The target is a bacterial recombinase, or possibly one domain of it: MKWTVSIRARAEADLAEAQQWYNRQQPGLGENFLDEIGRAVDILTHCPDLHPVYYRGFRRVLCRRFPYKIFYRIDDDQVIVFRVLHARRDHPQHLPG

The starting antibody Fv, with heavy (HC) and light (LC) chains each numbered sequentially: VH: EVQLVESGGGLIQPGGSLRLSCAASGFTFDIYLMSWVRQAPGKGLEWVSVITNSGSTYYADSVKGRFTISRDNSKNTLYLQMSSLRAEDTAVYYCARYFFSLRPYWGQGTMVTVSS VL: DIQMTQSPFTLSASVGDRVTITCRASQSIDIALNWYQQKPGKAPKLLIYAANYLASGVPSRFSGSESGTDFTLTISSLQPEDFATYYCQQSYDFRYTFGQGTKVEIK

Computed backbone of the complex, before any changes:
């Protein structure tokens, strides 16, 4: 089964902020970051339920090469990405209720 | 680097059929939602159809039953099969990628003219 | 389906004017609204995403805001290169539908 993945506008803002920060560290690094997020999302299209529920129905997956977590929920055949946050922040207060 | 190149437009009579193609390069095609957007001469942008990374398809009411969107991930190509064409389908047709709204990419468009 | 109703349809303005364009969604779309600029013969260019975030390279005279289902694009001091057509686009669902557009013309 293959899930349709959607990204909420707030998660897109999270990505933009991270991309801009990485590009300030090194030109092109923000593009590498977005590519790694894309690879993590691709995994969610196939096996989103391998990751246990973390908090109030939210699941999380760690990005392979960057210290960011992708927070998502499964709704029927849809995977909805709500936030993409730096891993050093324990994040229940940043997730919608 | 990222490129979307549309082709297959042209002049066609009402009731005819055309197949549009969009060749994609420079990104991982199969994880992205792909869309067709059209613009009639002198008019606004109109969403036509979208196909998700999982293969689900959605259509504007004006084209339902006449247009079919599809993708071939092995060829990095998006398609729009248009049938029962009408004069009001005359437009430039754009291929667009939307997975990250902050990085939208649009092709240059291909012109479809439906007239007698 | 989510309908995006844009106003005004046409706007005449002079260089230096403050320009305001509004867009109303037919239902709640959170902050999932983008603004595009289009010049004749060109593909649309993203100006603003997520209601009020400027896209890369967009001048700070452009800003966006929202209140409920009403969204506003503001150009604080119109420049000659800003004469164009502007579109709102919802990104709440997979359809990514557009408003009908606002043409900003020289007065």
């Amino acid at each position: 089964m293959k899930w349709t993945v959607s990204i909420r506008a707030r998660a897109e803002a999270d990505l933009a902020e991270a991309q801009q920060w990485y590009n300030r560290q090194q030109p092109g690094l923000g593009e590498n970051f977005l590519d790694e997020i894309g690879r993590a999302v691709d995994i969610l299209t196939h096996c989103p339920d391998l990751h246990p529920v973390y908090y109030r129905g939210f699941r999380r997956v760690l990005c392979r090469r960057f210290p960011y977590k992708i927070f998502y929920r499964i709704d029927d055949d849809q995977v909805i990405v709500f936030r993409v946050l730096h891993a050093r922040r324990d994040h229940p207060q940043h997730l919608p209720g | 680097e990222v490129q979307l190149v549309e082709s297959g437009g042209g002049l066609i009579q009402p009731g005819g059929s055309l197949r549009l193609s969009c060749a994609a390069s420079g990104f991982t095609f199969d994880i992205y939602l792909m869309s067709w957007v059209r613009q009639a001469p002198g008019k606004g942008l109109e969403w036509v159809s979208v196909i998700t990374n999982s293969g689900s398809t959605y259509y504007a009411d004006s084209v339902k039953g006449r247009f079919t969107i599809s993708r071939d991930n092995s060829k990095n190509t998006l398609y729009l099969q248009m049938s029962s064409l009408r004069a009001e389908d005359t437009a430039v047709y754009y291929c667009a990628r939307y997975f990250f709204s902050l990085r939208p990419y649009w092709g240059q468009g291909t012109m479809v003219t439906v007239s007698s | 389906d989510i309908q995006m109703t844009q106003s005004p349809f046409t706007l005449s303005a002079s260089v230096g004017d403050r320009v305001t364009i509004t867009c109303r969604a037919s239902q709640s779309i959170d902050i999932a609204l983008n603004w595009y600029q289009q010049k004749p013969g060109k593909a649309p260019k993203l100006l603003i995403y997520a209601a009020n975030y400027l896209a890369s390279g967009v001048p700070s005279r452009f800003s966006g805001s929202e209140s409920g289902t009403d969204f506003t694009l503001t150009i604080s001091s119109l420049q000659p290169e800003d004469f164009a057509t502007y579109y709102c686009q919802q990104s709440y669902d997979f359809r990514y539908t557009f408003g009908q557009g606002t043409k900003v013309e020289i007065k």

All structures and binding outcomes here are computed, and none has been measured.

## Mutant 1

Problem: What does LC A50T, in CDR-L2, do to the starting design?

Solution: Predicted affinity is about the same. Alanine has no stable contact, and threonine only grazes target A9 and E12, apparently too lightly to matter. The starting design remains the template.

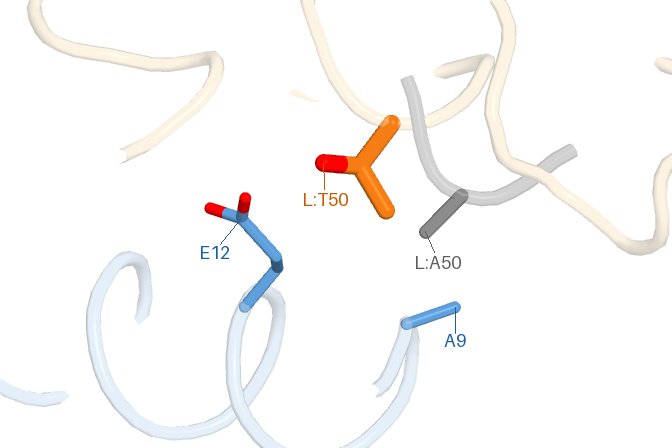
LC A50T near target A9 and E12, with the old side chain gray, the new one orange and target residues blue. The close-ups each come from a single predicted structure, whose polar contacts are dashed; the text follows the consensus of the predictions, so the two can differ.

## Mutant 2

Problem: How do HC S56K in CDR-H2 and HC F100I in CDR-H3 fare together?

Solution: Predicted affinity is higher, and this mutant becomes the template. Serine only brushes target T4, whereas lysine packs against target D77 and forms a salt bridge with it. Phenylalanine rests on target I7, L15 and I37; the smaller isoleucine just reaches I7 and L15. HC R103 also leaves target L34. The charge pair is a plausible source of the gain, but neither replacement is tested alone.

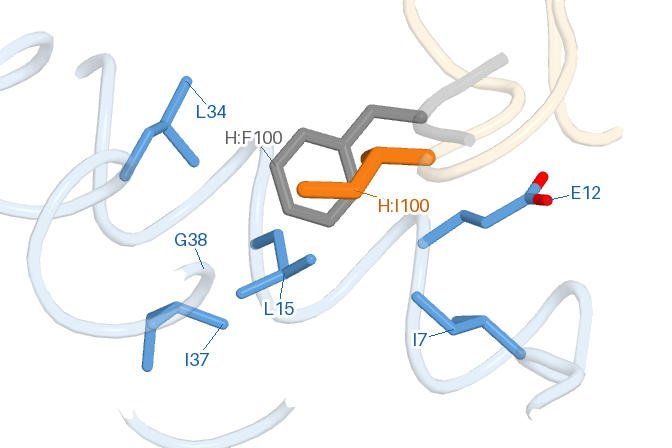
HC F100I among target I7, L15, L34 and I37.

## Mutant 3

Problem: What follows from LC F94T, in CDR-L3?

Solution: Predicted affinity is lower, so the template stays. The ring lies against target S6 and Q78, while threonine makes no lasting contact. Although HC I100 gains packing on target I7, the short side chain probably leaves too much strand surface uncovered.

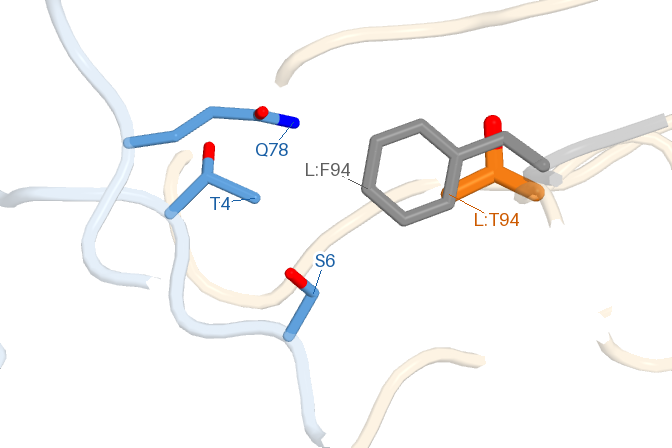
LC F94T beside target T4, S6 and Q78.

## Mutant 4

Problem: What happens when HC I31T in CDR-H1 joins LC Y53S in CDR-L2?

Solution: The pair has lower predicted affinity and is dropped. HC threonine keeps isoleucine's contacts with target D42 and T45. LC tyrosine covers target A13, A16 and E17 and hydrogen-bonds to E17, but serine merely skims A16. That loss is the likelier cause, though the replacements are not separated.

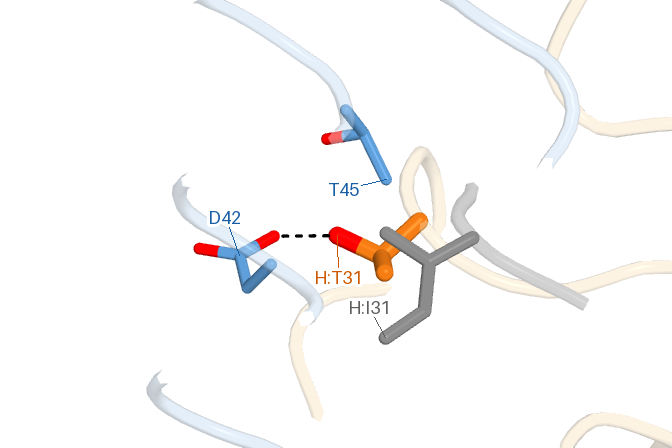
HC I31T against target D42 and T45.

## Mutant 5

Problem: How does LC F94W, in CDR-L3, compare with the template?

Solution: Predicted affinity hardly moves, and phenylalanine stays. Tryptophan packs on target T4 and S6 instead of S6 and Q78. HC I100 gains contact with target V5, S6 and I7, while HC I31 and F99 lose target T45 and V41, respectively. Set beside threonine, this suggests that the position needs a broad side chain and accepts either ring.

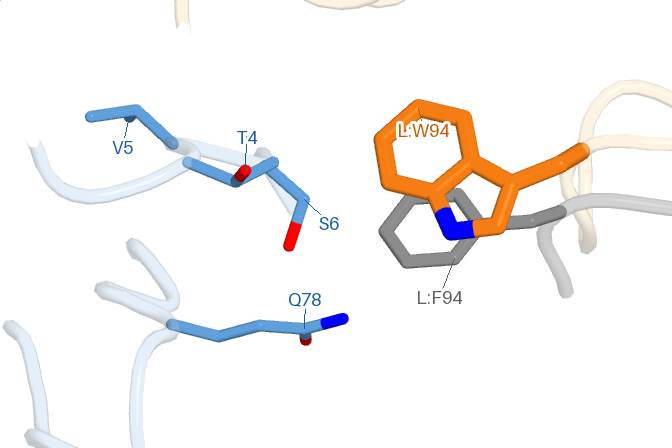
LC F94W beside target T4, V5, S6 and Q78.

## Mutant 6

Problem: What is the effect of HC N53E, in CDR-H2?

Solution: Predicted affinity is lower, and asparagine is retained. It packs on target T4 and hydrogen-bonds to the backbone of target W3 and V5; glutamate lies against target T45 instead. HC S54 picks up a backbone bond to W3, but HC D30 loses its salt bridge to target K2. An amide both donates and accepts hydrogen bonds, which probably suits this strand better than a carboxylate that only accepts.

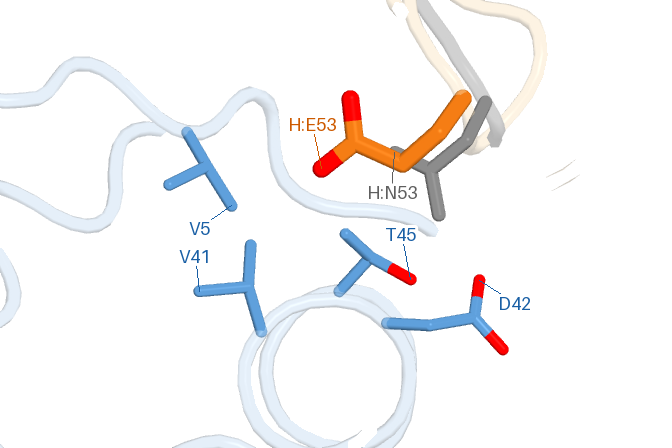
HC N53E near target V5, V41, D42 and T45, with the old binder overlaid on the new pose.

## Mutant 7

Problem: Where does HC S101N, in CDR-H3, take the design?

Solution: To higher predicted affinity, making this the new template. Serine hydrogen-bonds to target E12, whereas asparagine packs on target S6 and bonds to the backbone of target I7. Nearby, HC I100 gains target V5, and HC F99 moves from target V41 to G38. The short amide may anchor the loop along the strand.

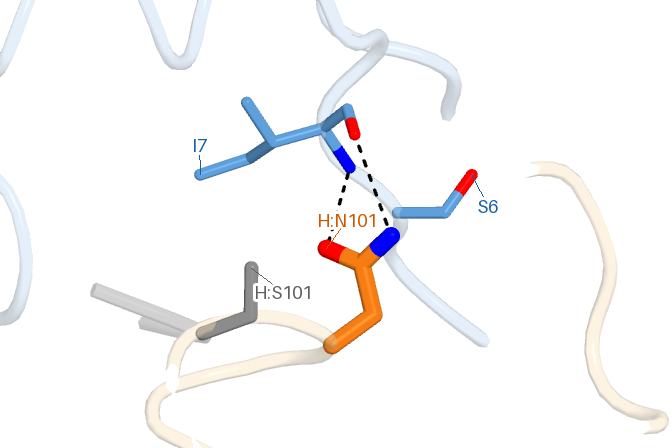
HC S101N beside target S6 and I7, with the old binder overlaid on the new pose.

## Mutant 8

Problem: What does LC Y96R, in CDR-L3, change?

Solution: Predicted affinity is essentially unchanged, as is the template. Neither side chain holds a contact with the target. HC N53 gains contacts with target T4 and V5 while HC I100 loses target V5 and V41, shifts that may cancel.

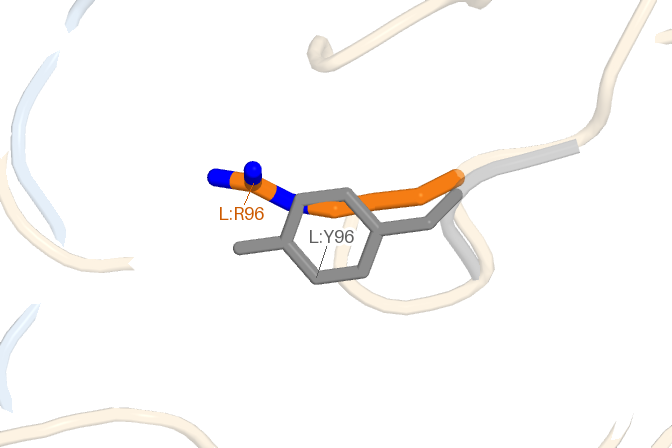
LC Y96R, with no target residue close enough to show.

## Mutant 9

Problem: How does the design respond to LC D30I, in CDR-L1?

Solution: Predicted affinity is far lower, and aspartate stays. It packs on target A9 in the template and forms a salt bridge with target R10 in the starting design. A negative charge near that arginine may matter, but the mutant has no reliable pose from which to tell.

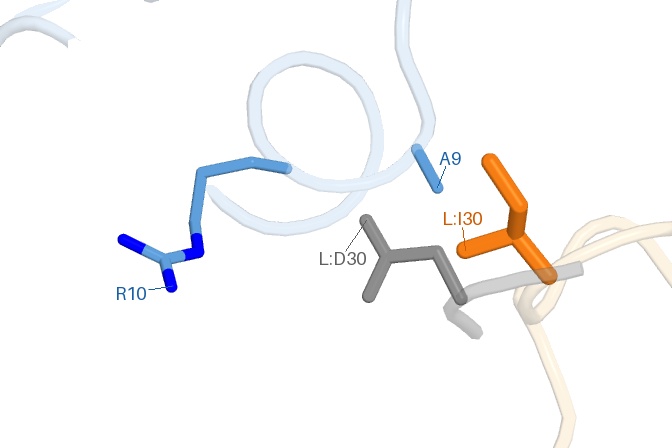
LC D30I near target A9 and R10.

## Mutant 10

Problem: What comes of combining HC R103P in CDR-H3 with LC A32S in CDR-L1?

Solution: This mutant has much lower predicted affinity and is set aside. In the template, the arginine hydrogen-bonds to target Q19 and the alanine grazes target A9. The mutant cannot be placed with confidence. Proline cannot make that bond and may distort the loop, but serine's share is unknown.

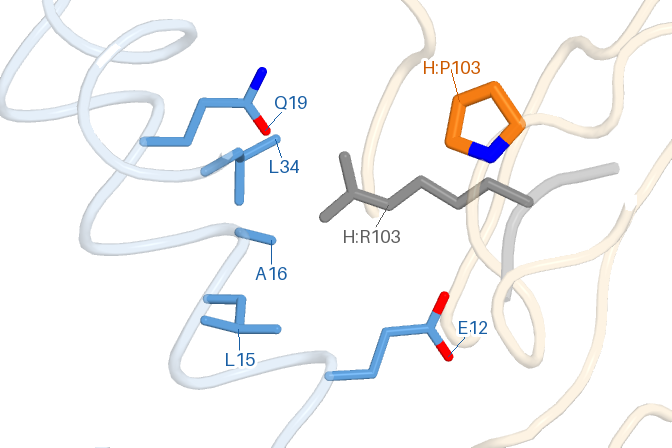
HC R103P near target E12, L15, A16, Q19 and L34, with the mutant overlaid on the template's pose.

## Mutant 11

Problem: What does LC Y53N, in CDR-L2, do on its own?

Solution: It gives lower predicted affinity, so tyrosine remains. Asparagine keeps neither the packing on target A13, A16 and E17 nor the hydrogen bond to E17, and LC A50 loses target E12. As with serine, a small polar group seems unable to replace a ring lying across the helix.

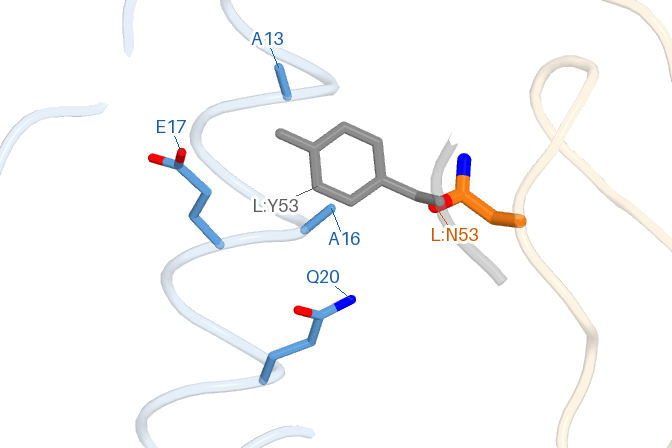
LC Y53N facing target A13, A16, E17 and Q20.

## Mutant 12

Problem: How does the framework replacement LC Y49R fare?

Solution: Predicted affinity is lower, and the template stands. Arginine trades tyrosine's packing on target E12 and A16 for a hydrogen bond to target Q19. HC N101 also loses its hold on target S6 and I7, although HC N53 gains a backbone bond to target V5. The ring may both cover the helix and help position CDR-H3.

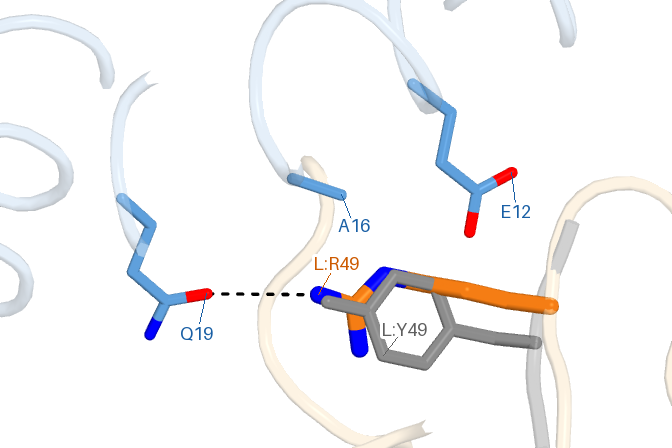
LC Y49R near target E12, A16 and Q19.

## Mutant 13

Problem: What results from HC F29Y, in CDR-H1?

Solution: Predicted affinity is higher, and the mutant takes over as template. Neither ring has a stable target contact, so direct contacts do not explain the gain. HC N53 acquires a hydrogen bond to the backbone of target V5, perhaps through a shift in the neighboring loops.

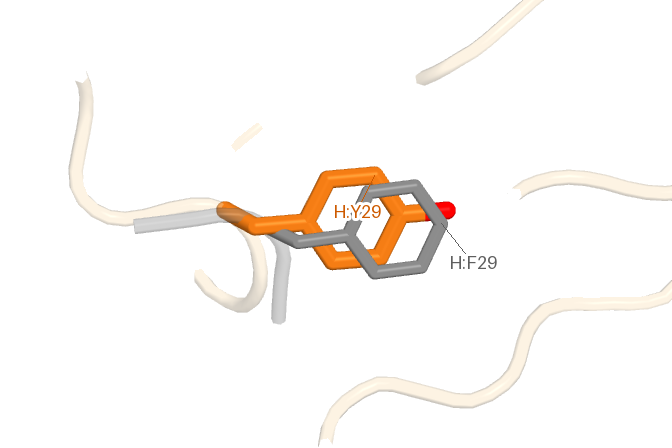
HC F29Y, with no target residue within drawing range.

## Mutant 14

Problem: What do HC K56N in CDR-H2 and HC N101H in CDR-H3 do together?

Solution: Predicted affinity is far lower, and neither is kept. Position 56 exchanges its salt bridge with target D77 for a hydrogen bond to target T4. Position 101 leaves target S6 and the I7 backbone to pack on and bond with target E12. HC D30 also loses its salt bridge to target K2. The new bonds seem a poor trade, though neither replacement can be singled out.

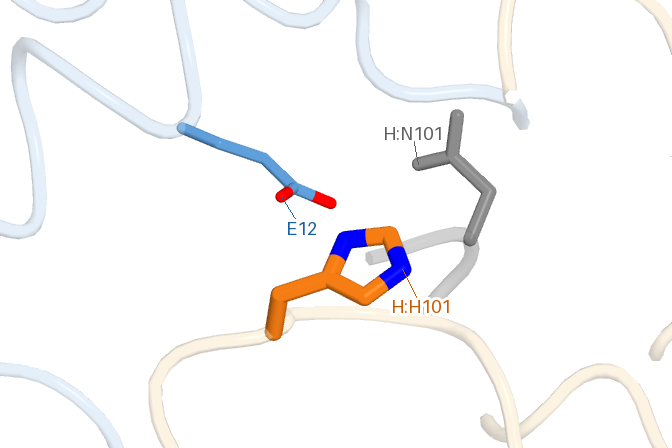
HC N101H beside target E12, with the old binder overlaid on the new pose.

## Mutant 15

Problem: What difference does HC L102K, in CDR-H3, make?

Solution: Predicted affinity is about level, and leucine stays. Both residues pack on target I7 and E12, so lysine's hydrocarbon stem probably stands in for leucine; its charge forms no salt bridge. HC I100 gains target S6, while HC D30 loses its pairing with target K2.

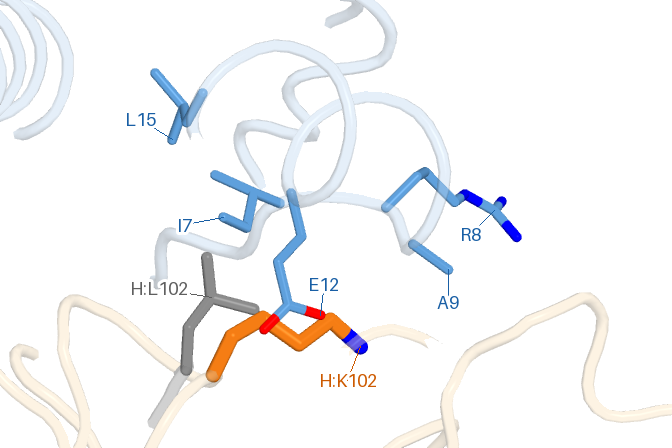
HC L102K among target I7, R8, A9, E12 and L15.

## Mutant 16

Problem: What is the outcome of LC Y92K, in CDR-L3?

Solution: Predicted affinity is similar, so the template is unchanged. Neither residue steadily touches the target. The salt bridge between HC D30 and target K2 disappears again without evident cost, suggesting that it is dispensable.

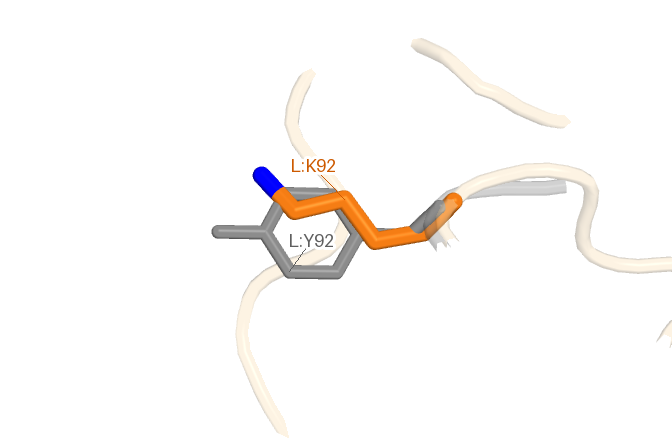
LC Y92K, with no target residue near enough to draw.

## Mutant 17

Problem: How do HC N101R in CDR-H3 and LC Y53W in CDR-L2 fare as a pair?

Solution: Predicted affinity is much lower, and both are discarded. In the template, the asparagine engages target S6 and the I7 backbone, and the tyrosine covers target A13, A16 and E17. No dependable pose emerges for the mutant. Arginine may crowd the strand, and tryptophan lacks the hydroxyl for bonding to E17, but either or both could be responsible.

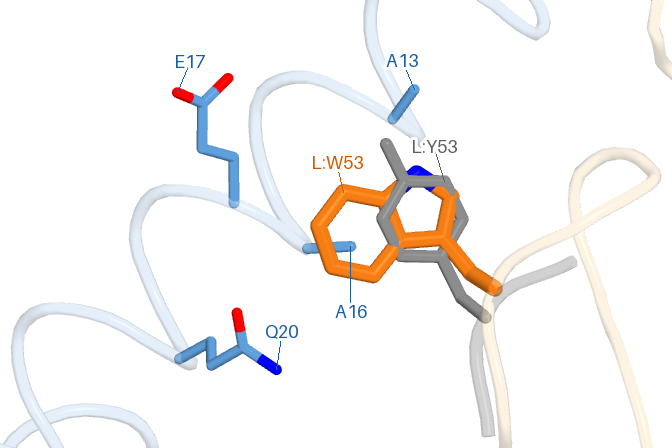
LC Y53W facing target A13, A16, E17 and Q20.

## What the target wants

The best design is mutant 13, carrying HC F29Y, S56K, F100I and S101N. Its modelled interface is confident, and its predicted affinity is far higher than the starting design's.

Its sequence is: VH: EVQLVESGGGLIQPGGSLRLSCAASGFTYDIYLMSWVRQAPGKGLEWVSVITNSGKTYYADSVKGRFTISRDNSKNTLYLQMSSLRAEDTAVYYCARYFINLRPYWGQGTMVTVSS VL: DIQMTQSPFTLSASVGDRVTITCRASQSIDIALNWYQQKPGKAPKLLIYAANYLASGVPSRFSGSESGTDFTLTISSLQPEDFATYYCQQSYDFRYTFGQGTKVEIK

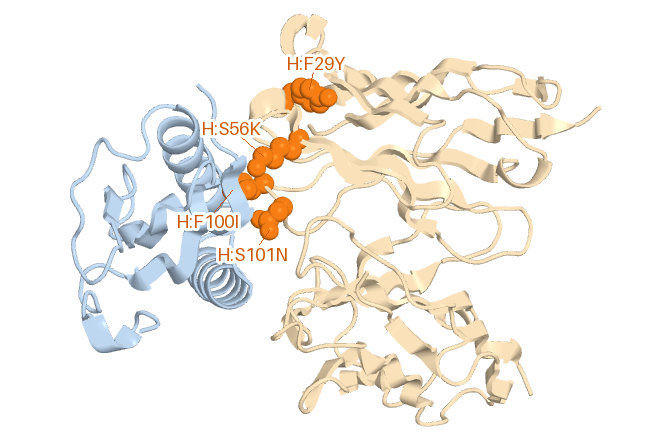
The final complex, with the target pale blue, the binder pale orange and the replaced side chains as orange spheres.

Along the target's first strand, the predictions favor short amides that bond to backbone: HC N53 at target W3 and V5, and HC N101 at target I7. They also favor an aromatic ring at LC 94 over target T4 and S6. HC K56, pairing with target D77, and HC I100, packing on target V5, I7 and V41, are supported only as a pair.

On the helix carrying target E12 through E17, the predictions favor tyrosines at LC 49 and 53, with aspartate at LC 30 near target A9 and R10. Tyrosine at HC 29 helps, apparently indirectly. LC 50, 92 and 96 and HC 102 tolerate the replacements tried, without gain.

The predictions argue against small polar residues at LC 53 or 94, arginine at LC 49, isoleucine at LC 30 and glutamate at HC 53. Larger residues at HC 101 and proline at HC 103 also call for caution, although each is tested only alongside another replacement.